# Designing a minibinder against a Pontibacter STAS/SEC14 domain-containing protein

Target, the STAS/SEC14 domain-containing protein from Pontibacter: MEILKKDFATVTVFRDESLLEVTWHRQTSDEEFKEAFSLSLQTALVEELRYFLSDNSVGINLAIALQHWVSAYSSGIISNLKMERYARVVPPDAFQEVVSYKMYDCISQTDQNQLQFRVFYSKDEAYKWLLNGARQRA

Starting binder and first baseline: DKEEEELEELIDKLEKYIENIPEVKEYLRKNINEKKLRKYLKFLLFTYKMGVPPPVLVEILLAIVERMSGIRGFRRRFRRRRR

Structure prediction before any mutation:
């Protein structure tokens, strides 16, 4: 079910897999990013979703202020989420990978549920990692 | 307390965007003391304080009410008004 469909991002809920997927289509303004990101985390909260995929294969860049916003917003909500695994797909770029893990390090200091976070260069590998445990438990 | 006043002010602000959907206002008034709804509204207030603008907050609010009430279509009706 698509809960957001804009030229800059698509947000989709796959309830059968307990998965929320954000696909970024182009560089966003800060407001565009905040819209998709806040809607995504609030949906994960309300729907109690276990798995989250952020597909940034197009390689959008977040300004430092926006990175801080992401960390602060996530840290304020993460302990109330049922999220178990979060995958981010990025282009093969050390900067994107470093920024991704830096934001997660800030978030993980408040995460009592021990969320697992990983960066991937392949969407298929991200799906395999996100959903492997879910199929085993079904 | 102060958080309660801020939440009431936020809801009043968002109600201007949903005047055409009175069912949502009624649902909020009838269920405002329910623990789960209050938790979600607290996070809505947090989202507002983090700088997310009212139209996005309304989308989130309507999603909360649809999920908790089992009634669908509020988000679609809101989008028609925004045109």
């Amino acid at each position: 079910m698509e809960i957001l469909k804009k030229d800059f991002a698509t947000v989709t809920v796959f309830r059968d897999e307990s998965l929320l997927e954000v696909t970024w289509h182009r560089q966003t303004s800060d407001e565009e990013f905040k819209e998709a990101f806040s809607l995504s985390l609030q949906t994960a909260l309300v729907e109690e979703l276990r798995y989250f995929l952020s597909d940034n294969s197009v390689g959008i860049n977040l300004a430092i202020a926006l990175q801080h916003w992401v960390s602060a917003y996530s840290s304020g909500i993460i302990s109330n989420l049922k999220m178990e695994r979060y995958a981010r797909v990025v282009p093969p770029d050390a900067f994107q990978e470093v920024v991704s893990y830096k934001m997660y390090d800030c978030i993980s200091q408040t995460d009592q549920n021990q969320l697992q976070f990983r960066v991937f260069y392949s969407k298929d590998e991200a799906y395999k990692w996100l959903l492997n445990g879910a199929r085993q438990r079904a | 307390d102060k958080e309660e006043e801020e939440l009431e002010e936020l809801i009043d602000k968002l109600e201007k965007y949903i005047e055409n959907i009175p069912e949502v206002k009624e649902y909020l008034r009838k269920n405002i003391n329910e623990k789960k709804l209050r938790k979600y509204l607290k996070f809505l207030l947090f989202t507002y304080k983090m700088g997310v603008p009212p139209p996005v907050l309304v989308e989130i609010l309507l999603a909360i009410v649809e999920r908790m009430s089992g009634i669908r279509g509020f988000r679609r009706r809101f989008r028609r008004r925004r045109r």

All structures and binding outcomes here are computed predictions, and none is a laboratory measurement.

## K to H at position 36, R to N at position 75

Problem: What happens when binder helices 3 and 5 each give up a positive charge?

Solution: The candidate is expected to be a weaker binder, so the baseline stays. Binder K36 and R75 graze target E48 and I3, respectively, while neither replacement keeps a steady contact. Either loss could matter.

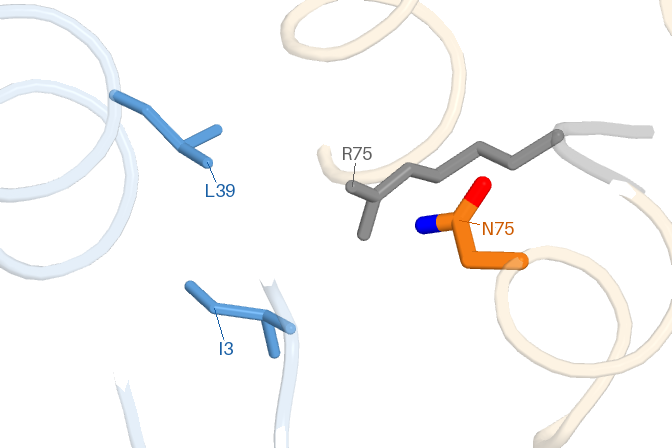
R to N at position 75 near target I3 and L39, with the old side chain gray, the new one orange and target residues blue. The close-ups each come from a single predicted structure, whose polar contacts are dashed; the description keeps to bonds found in a majority of the models.

## K to S at position 39, V to N at position 52

Problem: Do small polar residues suit binder helix 3 and the following loop?

Solution: The pair is predicted to be strongly deleterious. In the baseline, K39 lightly touches target L45 and N80, and V52 brushes target S38 and W69. The candidate has no reliable placement, leaving its contacts unknown.

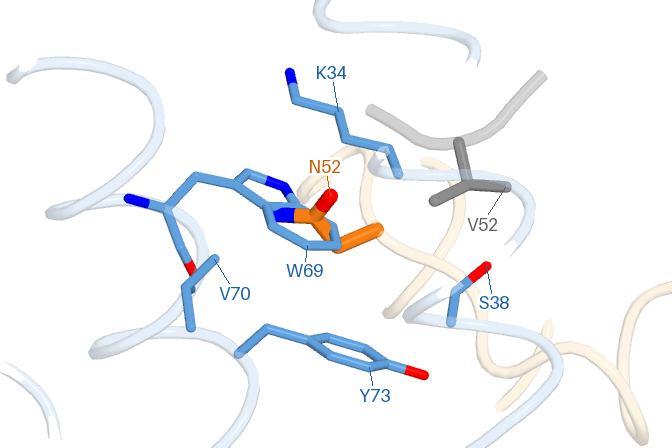
V to N at position 52, overlaid on the baseline pose near target S38 and W69.

## Y to L at position 40, M to I at position 50

Problem: How does binder helix 3 fare with branched aliphatic replacements?

Solution: It underperforms badly in silico. Y40 rests against target L45 and V46, but L40 keeps only V46. I50 retains methionine's contacts with target W69, A72 and Y73, including the backbone hydrogen bond to W69. Lost aromatic surface may contribute, though neither mutation is isolated.

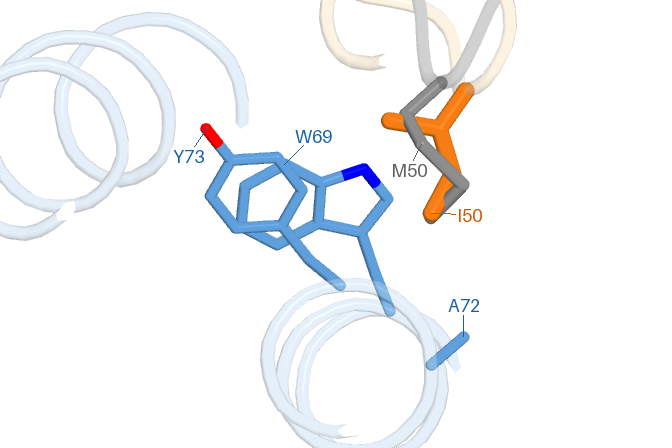
M to I at position 50 beside target W69, A72 and Y73.

## N to D at position 20, R to K at position 67

Problem: What do two conservative mutations, in a binder loop and helix 4, do?

Solution: Together they are computed to be favorable, and both enter the baseline. Position 20 has no steady target contact either way. R67 packs against target V46 and E47, forming a salt bridge with E47, but sits near the positive target R15. K67 here keeps only the V46 contact. Reduced repulsion is a plausible reason, although binder R75 now approaches R15.

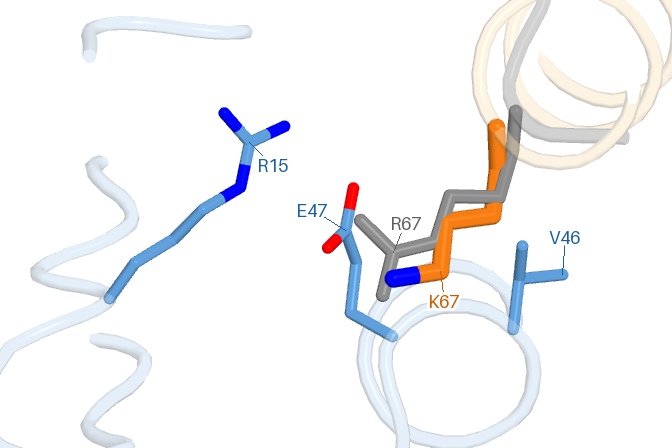
R to K at position 67 beside target R15, V46 and E47.

## K to W at position 67, R to Y at position 83

Problem: Do aromatics in helix 4 and at the binder's tail make a difference?

Solution: They are predicted to be roughly neutral and are not kept. W67 trades target V46 for M1, I3, V13, R15 and E47, hydrogen bonding to E47, while position 83 stays unengaged. The pose shifts, separating binder Y40 from target L45 and binder I60 from target Q42, which may cancel the gains.

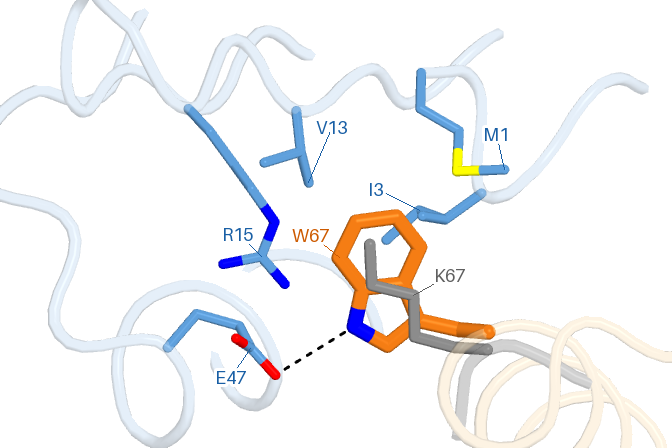
K to W at position 67 near target M1, I3, V13, R15 and E47, with the old binder laid onto the new pose.

## F to I at position 43, L to I at position 45

Problem: Is isoleucine a good fit at these sites on binder helix 3?

Solution: The mutations are predicted to destabilize the complex. I43 meets target L45, I77 and N80 just as F43 does, and binder position 45 has no steady partner before or after. The ring may fill the site better; binder I60 also loses target L39.

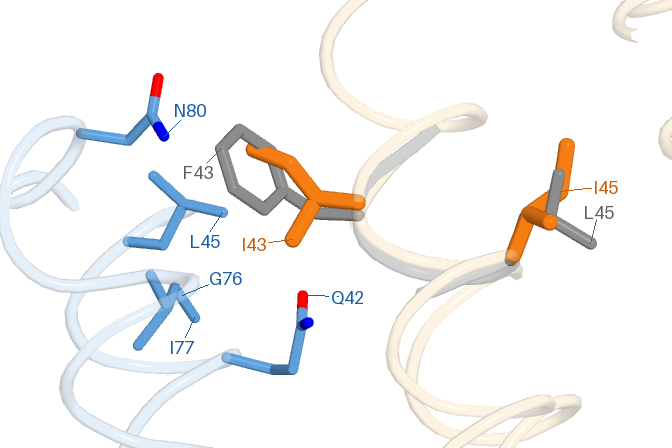
F to I at position 43 and L to I at position 45, with target L45, I77 and N80.

## F to W at position 46, R to F at position 75

Problem: What comes of a larger ring in binder helix 3 and a new one in helix 5?

Solution: The combination is computed to be unfavorable. W46 keeps phenylalanine's packing against target Y73 and G76 and adds a hydrogen bond to the Y73 backbone. F75 removes a like charge near target R15 but finds no partner. Binder E59 now approaches target E35, and that repulsion may offset these apparent gains.

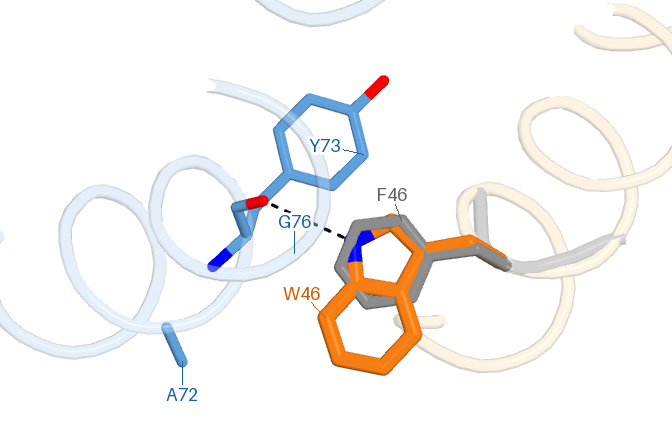
F to W at position 46 beside target A72, Y73 and G76.

## I to L at position 11, I to V at position 71

Problem: Do subtle aliphatic swaps in binder helix 1 and a loop matter?

Solution: The candidate outperforms the baseline in silico and replaces it. Neither position steadily touches the target before or after, so contacts do not explain the gain.

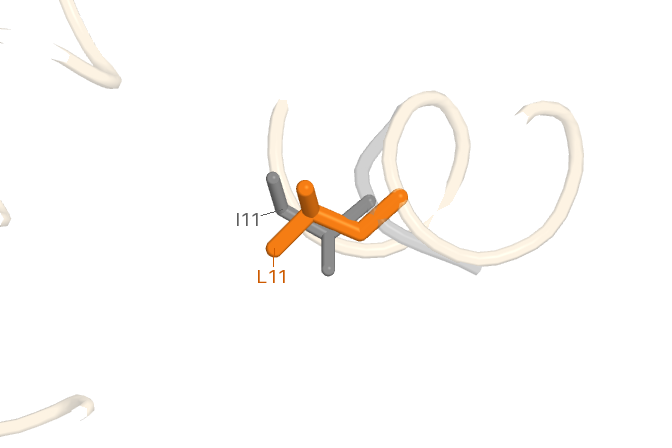
I to L at position 11, with no target residue close enough to draw.

## L to Y at position 44, I to M at position 64

Problem: How do longer side chains fare in binder helices 3 and 4?

Solution: A much weaker binder is expected. Old and new residues alike only skim the target, position 44 at Q42 and position 64 at V46. Binder K67 moves near target R15 as binder R75 leaves it, but the contacts offer no clear cause.

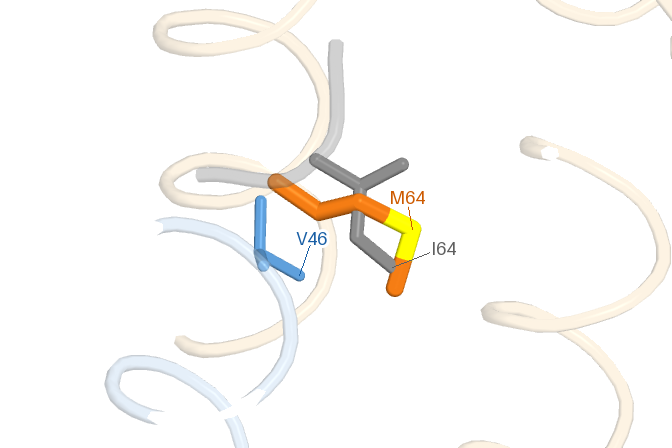
I to M at position 64 beside target V46.

## F to L at position 43, R to L at position 75

Problem: What does leucine do in binder helices 3 and 5?

Solution: The pair is computed to be highly unfavorable. L43 keeps target L45 and N80 but loses I77, while L75 sheds the charge near target R15 without gaining a contact. Binder I60 also loses target L39, and binder K67 a salt bridge to target E47. Both aliphatic replacements of F43 accompany losses, suggesting that the ring matters, though neither is tested alone.

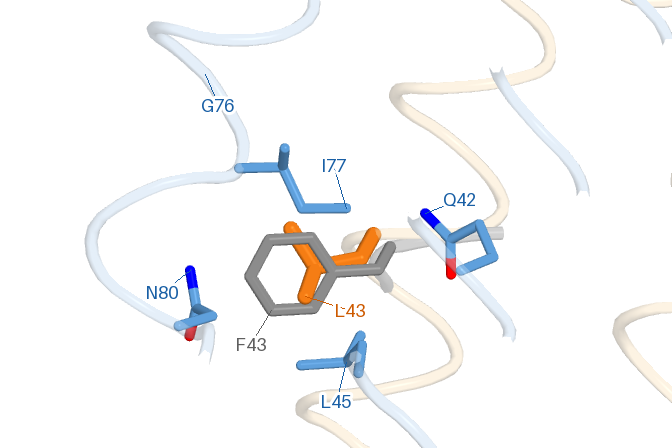
F to L at position 43 beside target L45, I77 and N80.

## V to Y at position 52, E to V at position 59

Problem: What if a binder loop gains a ring while helix 4 loses an acid?

Solution: This is predicted to destabilize the complex severely. V52 lies at the edge of target S38 and W69, and E59 grazes target L39. No dependable pose emerges to show what their replacements do.

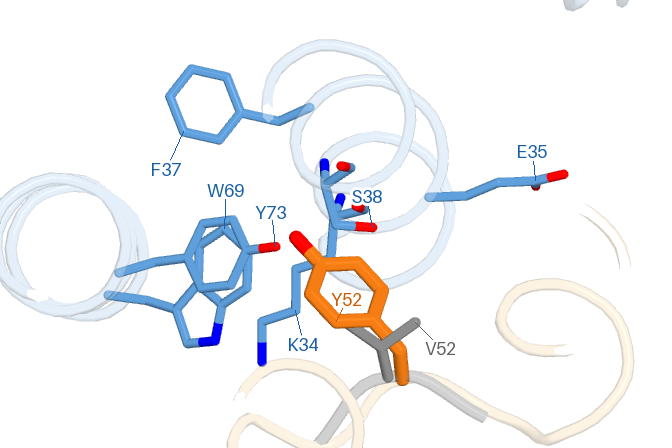
V to Y at position 52, overlaid on the baseline pose near target S38, W69 and Y73.

## D to S at position 1, A to V at position 63

Problem: What follows from serine at the binder's start and extra bulk in helix 4?

Solution: The mutations are predicted to be beneficial, and both join the baseline. A63 scarcely reaches target V46, whereas V63 nestles against T43 and V46, plausibly filling spare room. Position 1 stays unengaged. Binder K36 also gains a salt bridge to target E48, binder K67 packs against target E47, and binder R75 leaves target R15.

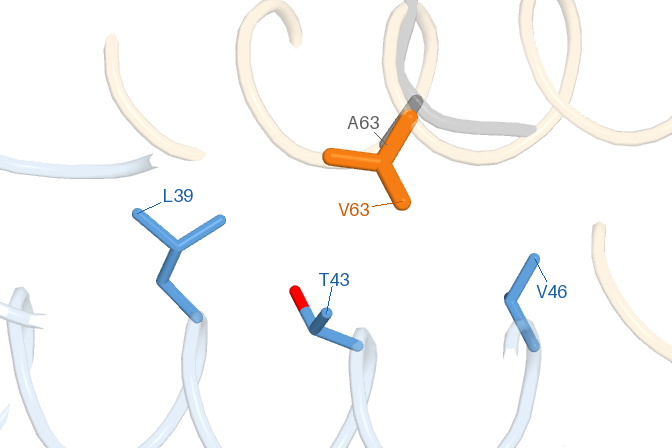
A to V at position 63 beside target L39, T43 and V46.

## I to R at position 64, R to M at position 79

Problem: What if an arginine moves from binder helix 5 to helix 4?

Solution: The candidate is expected to be a far weaker binder. In the baseline, I64 brushes target V46 and R79 hydrogen bonds to the backbone of target I3. The new pose is uncertain, so a penalty for charge beside a nonpolar patch is only a guess.

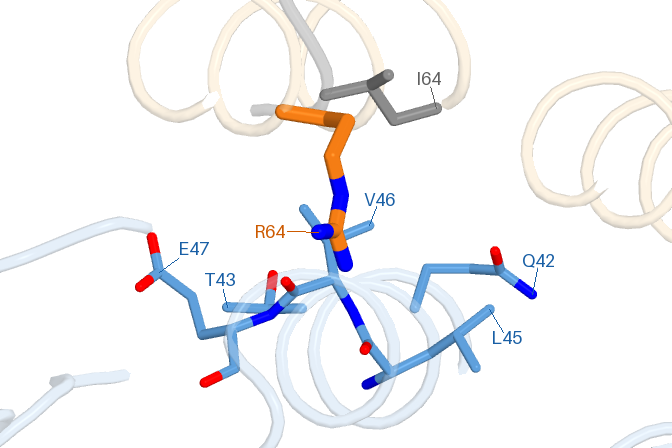
I to R at position 64, overlaid on the baseline pose near target Q42, T43 and V46.

## Y to F at position 40, R to H at position 72

Problem: How does the binder respond to losing a helix 3 hydroxyl and a loop charge?

Solution: It underperforms in silico by a wide margin. F40 keeps tyrosine's partners, target L45 and V46, and H72 ends a like-charge approach to target R15. The cost may lie elsewhere: binder K36, K39 and V63 lose target E48, N80 and T43, respectively.

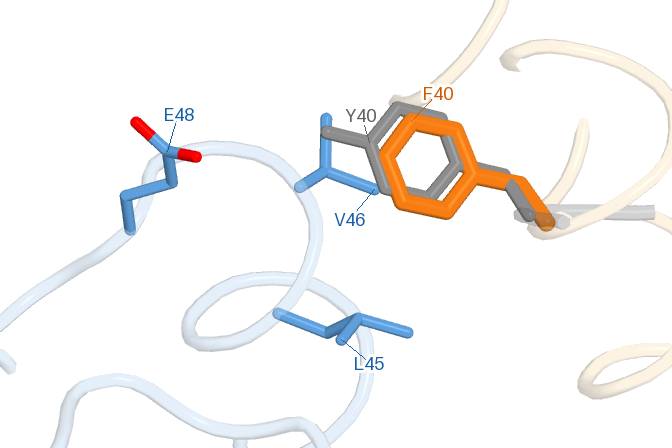
Y to F at position 40 beside target L45, V46 and E48.

## V to Q at position 52, K to M at position 67

Problem: Do a polar loop residue and a nonpolar helix 4 residue suit the binder?

Solution: Their joint effect is computed to be very unfavorable. The mutations replace V52, lightly touching target S38 and W69, and K67, which packs against target V46 and pairs with E47. Methionine cannot form that salt bridge, but without a trustworthy pose the cause stays open.

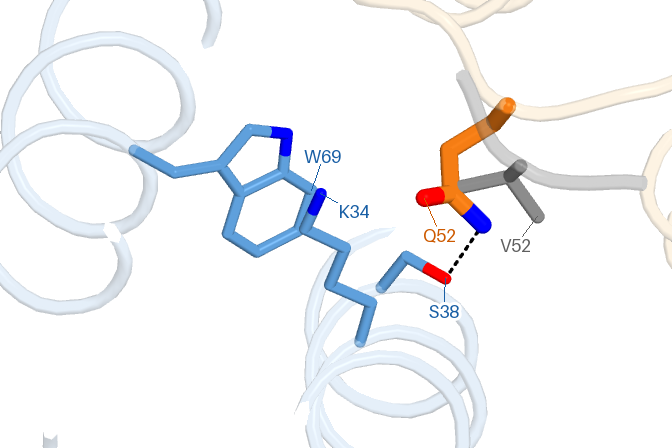
V to Q at position 52 near target K34, S38 and W69.

## M to W at position 50, V to S at position 52

Problem: What if binder helix 3 gains bulk while the adjoining loop loses some?

Solution: The pair is predicted to be highly deleterious. M50 sits against target W69, A72 and Y73, where tryptophan may not fit, though the candidate cannot be placed reliably. Every candidate replacing V52, beside target S38 and W69, shares this fate, hinting that valine matters despite its faint contacts.

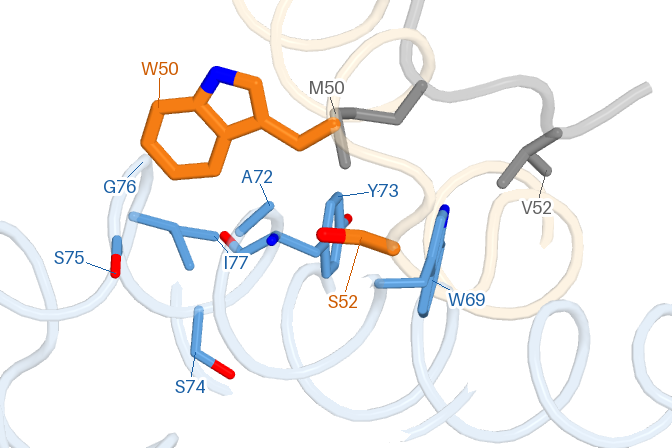
M to W at position 50 and V to S at position 52, overlaid on the baseline pose near target W69, A72 and Y73.

## K to H at position 67, R to A at position 75

Problem: Does the binder need these basic residues in helices 4 and 5?

Solution: The change is predicted to be about neutral, and the baseline stands. H67 keeps the packing against target V46 and E47, and a hydrogen bond to the V46 backbone perhaps compensates for the lost E47 salt bridge. A75 gives up only glancing contacts with target M1, E2 and I3. Binder K36 also loses its bridge to target E48.

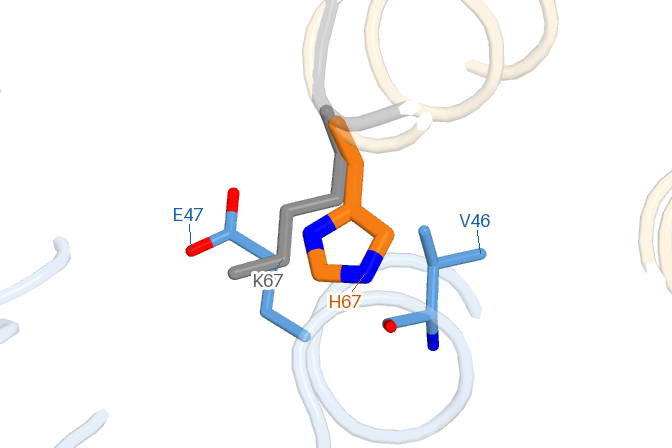
K to H at position 67 beside target V46 and E47.

## I to M at position 60, R to T at position 75

Problem: What do a longer side chain in binder helix 4 and a shorter one in helix 5 bring?

Solution: The candidate is expected to be a weaker binder. M60 adds target S38 to isoleucine's L39 and Q42, while T75 loses light contact with target M1, E2 and I3. Binder R79 gains contacts with target E2 and I3, but binder V63 loses target T43, which may count for more.

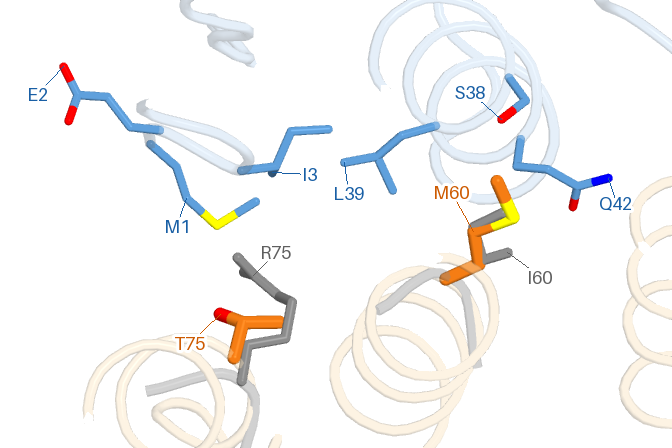
I to M at position 60 and R to T at position 75, with target M1, E2, I3, S38, L39 and Q42.

## What this target wants from a binder

The best design overall: SKEEEELEELLDKLEKYIEDIPEVKEYLRKNINEKKLRKYLKFLLFTYKMGVPPPVLVEILLVIVEKMSGVRGFRRRFRRRRR

It carries D to S at position 1, I to L at position 11, N to D at position 20, A to V at position 63, R to K at position 67 and I to V at position 71. Its interface is confidently modelled, and it is expected to be a much stronger binder than the start.

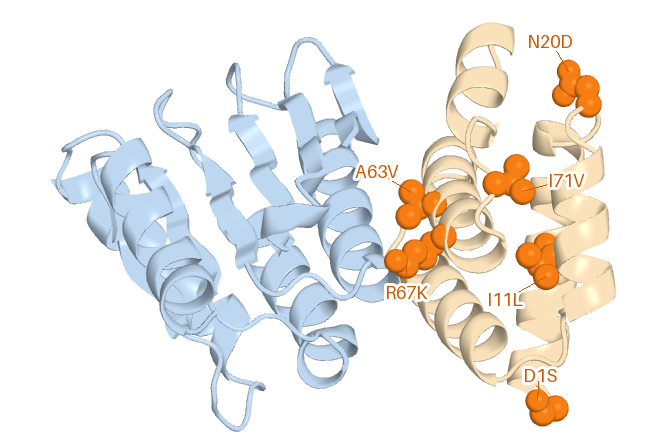
The final complex, with the target pale blue, the binder pale orange and side chains that differ from the start as orange spheres.

The predictions favor a largely hydrophobic face on binder helices 3 and 4, although paired mutations make each residue's role an inference. Helix 3 supplies aromatics: Y40 against target L45 and V46, F43 against target L45, I77 and N80, and F46 against target Y73 and G76. Binder T47, never varied, hydrogen bonds to target Q42 and Y73, and flexible M50 covers target W69, A72 and Y73.

On helix 4, they favor branched aliphatics: V56 against target E35, I60 against target L39 and Q42, and V63 against target T43 and V46. At binder position 67, lysine reaches target E47 while avoiding R15 in the final model, and candidates with histidine or tryptophan fare similarly.

The predictions argue against replacing binder V52 with polar or bulky residues, removing the rings at positions 40 and 43, or putting charge at position 64. Extra contacts alone bring no predicted gain where existing packing is lost.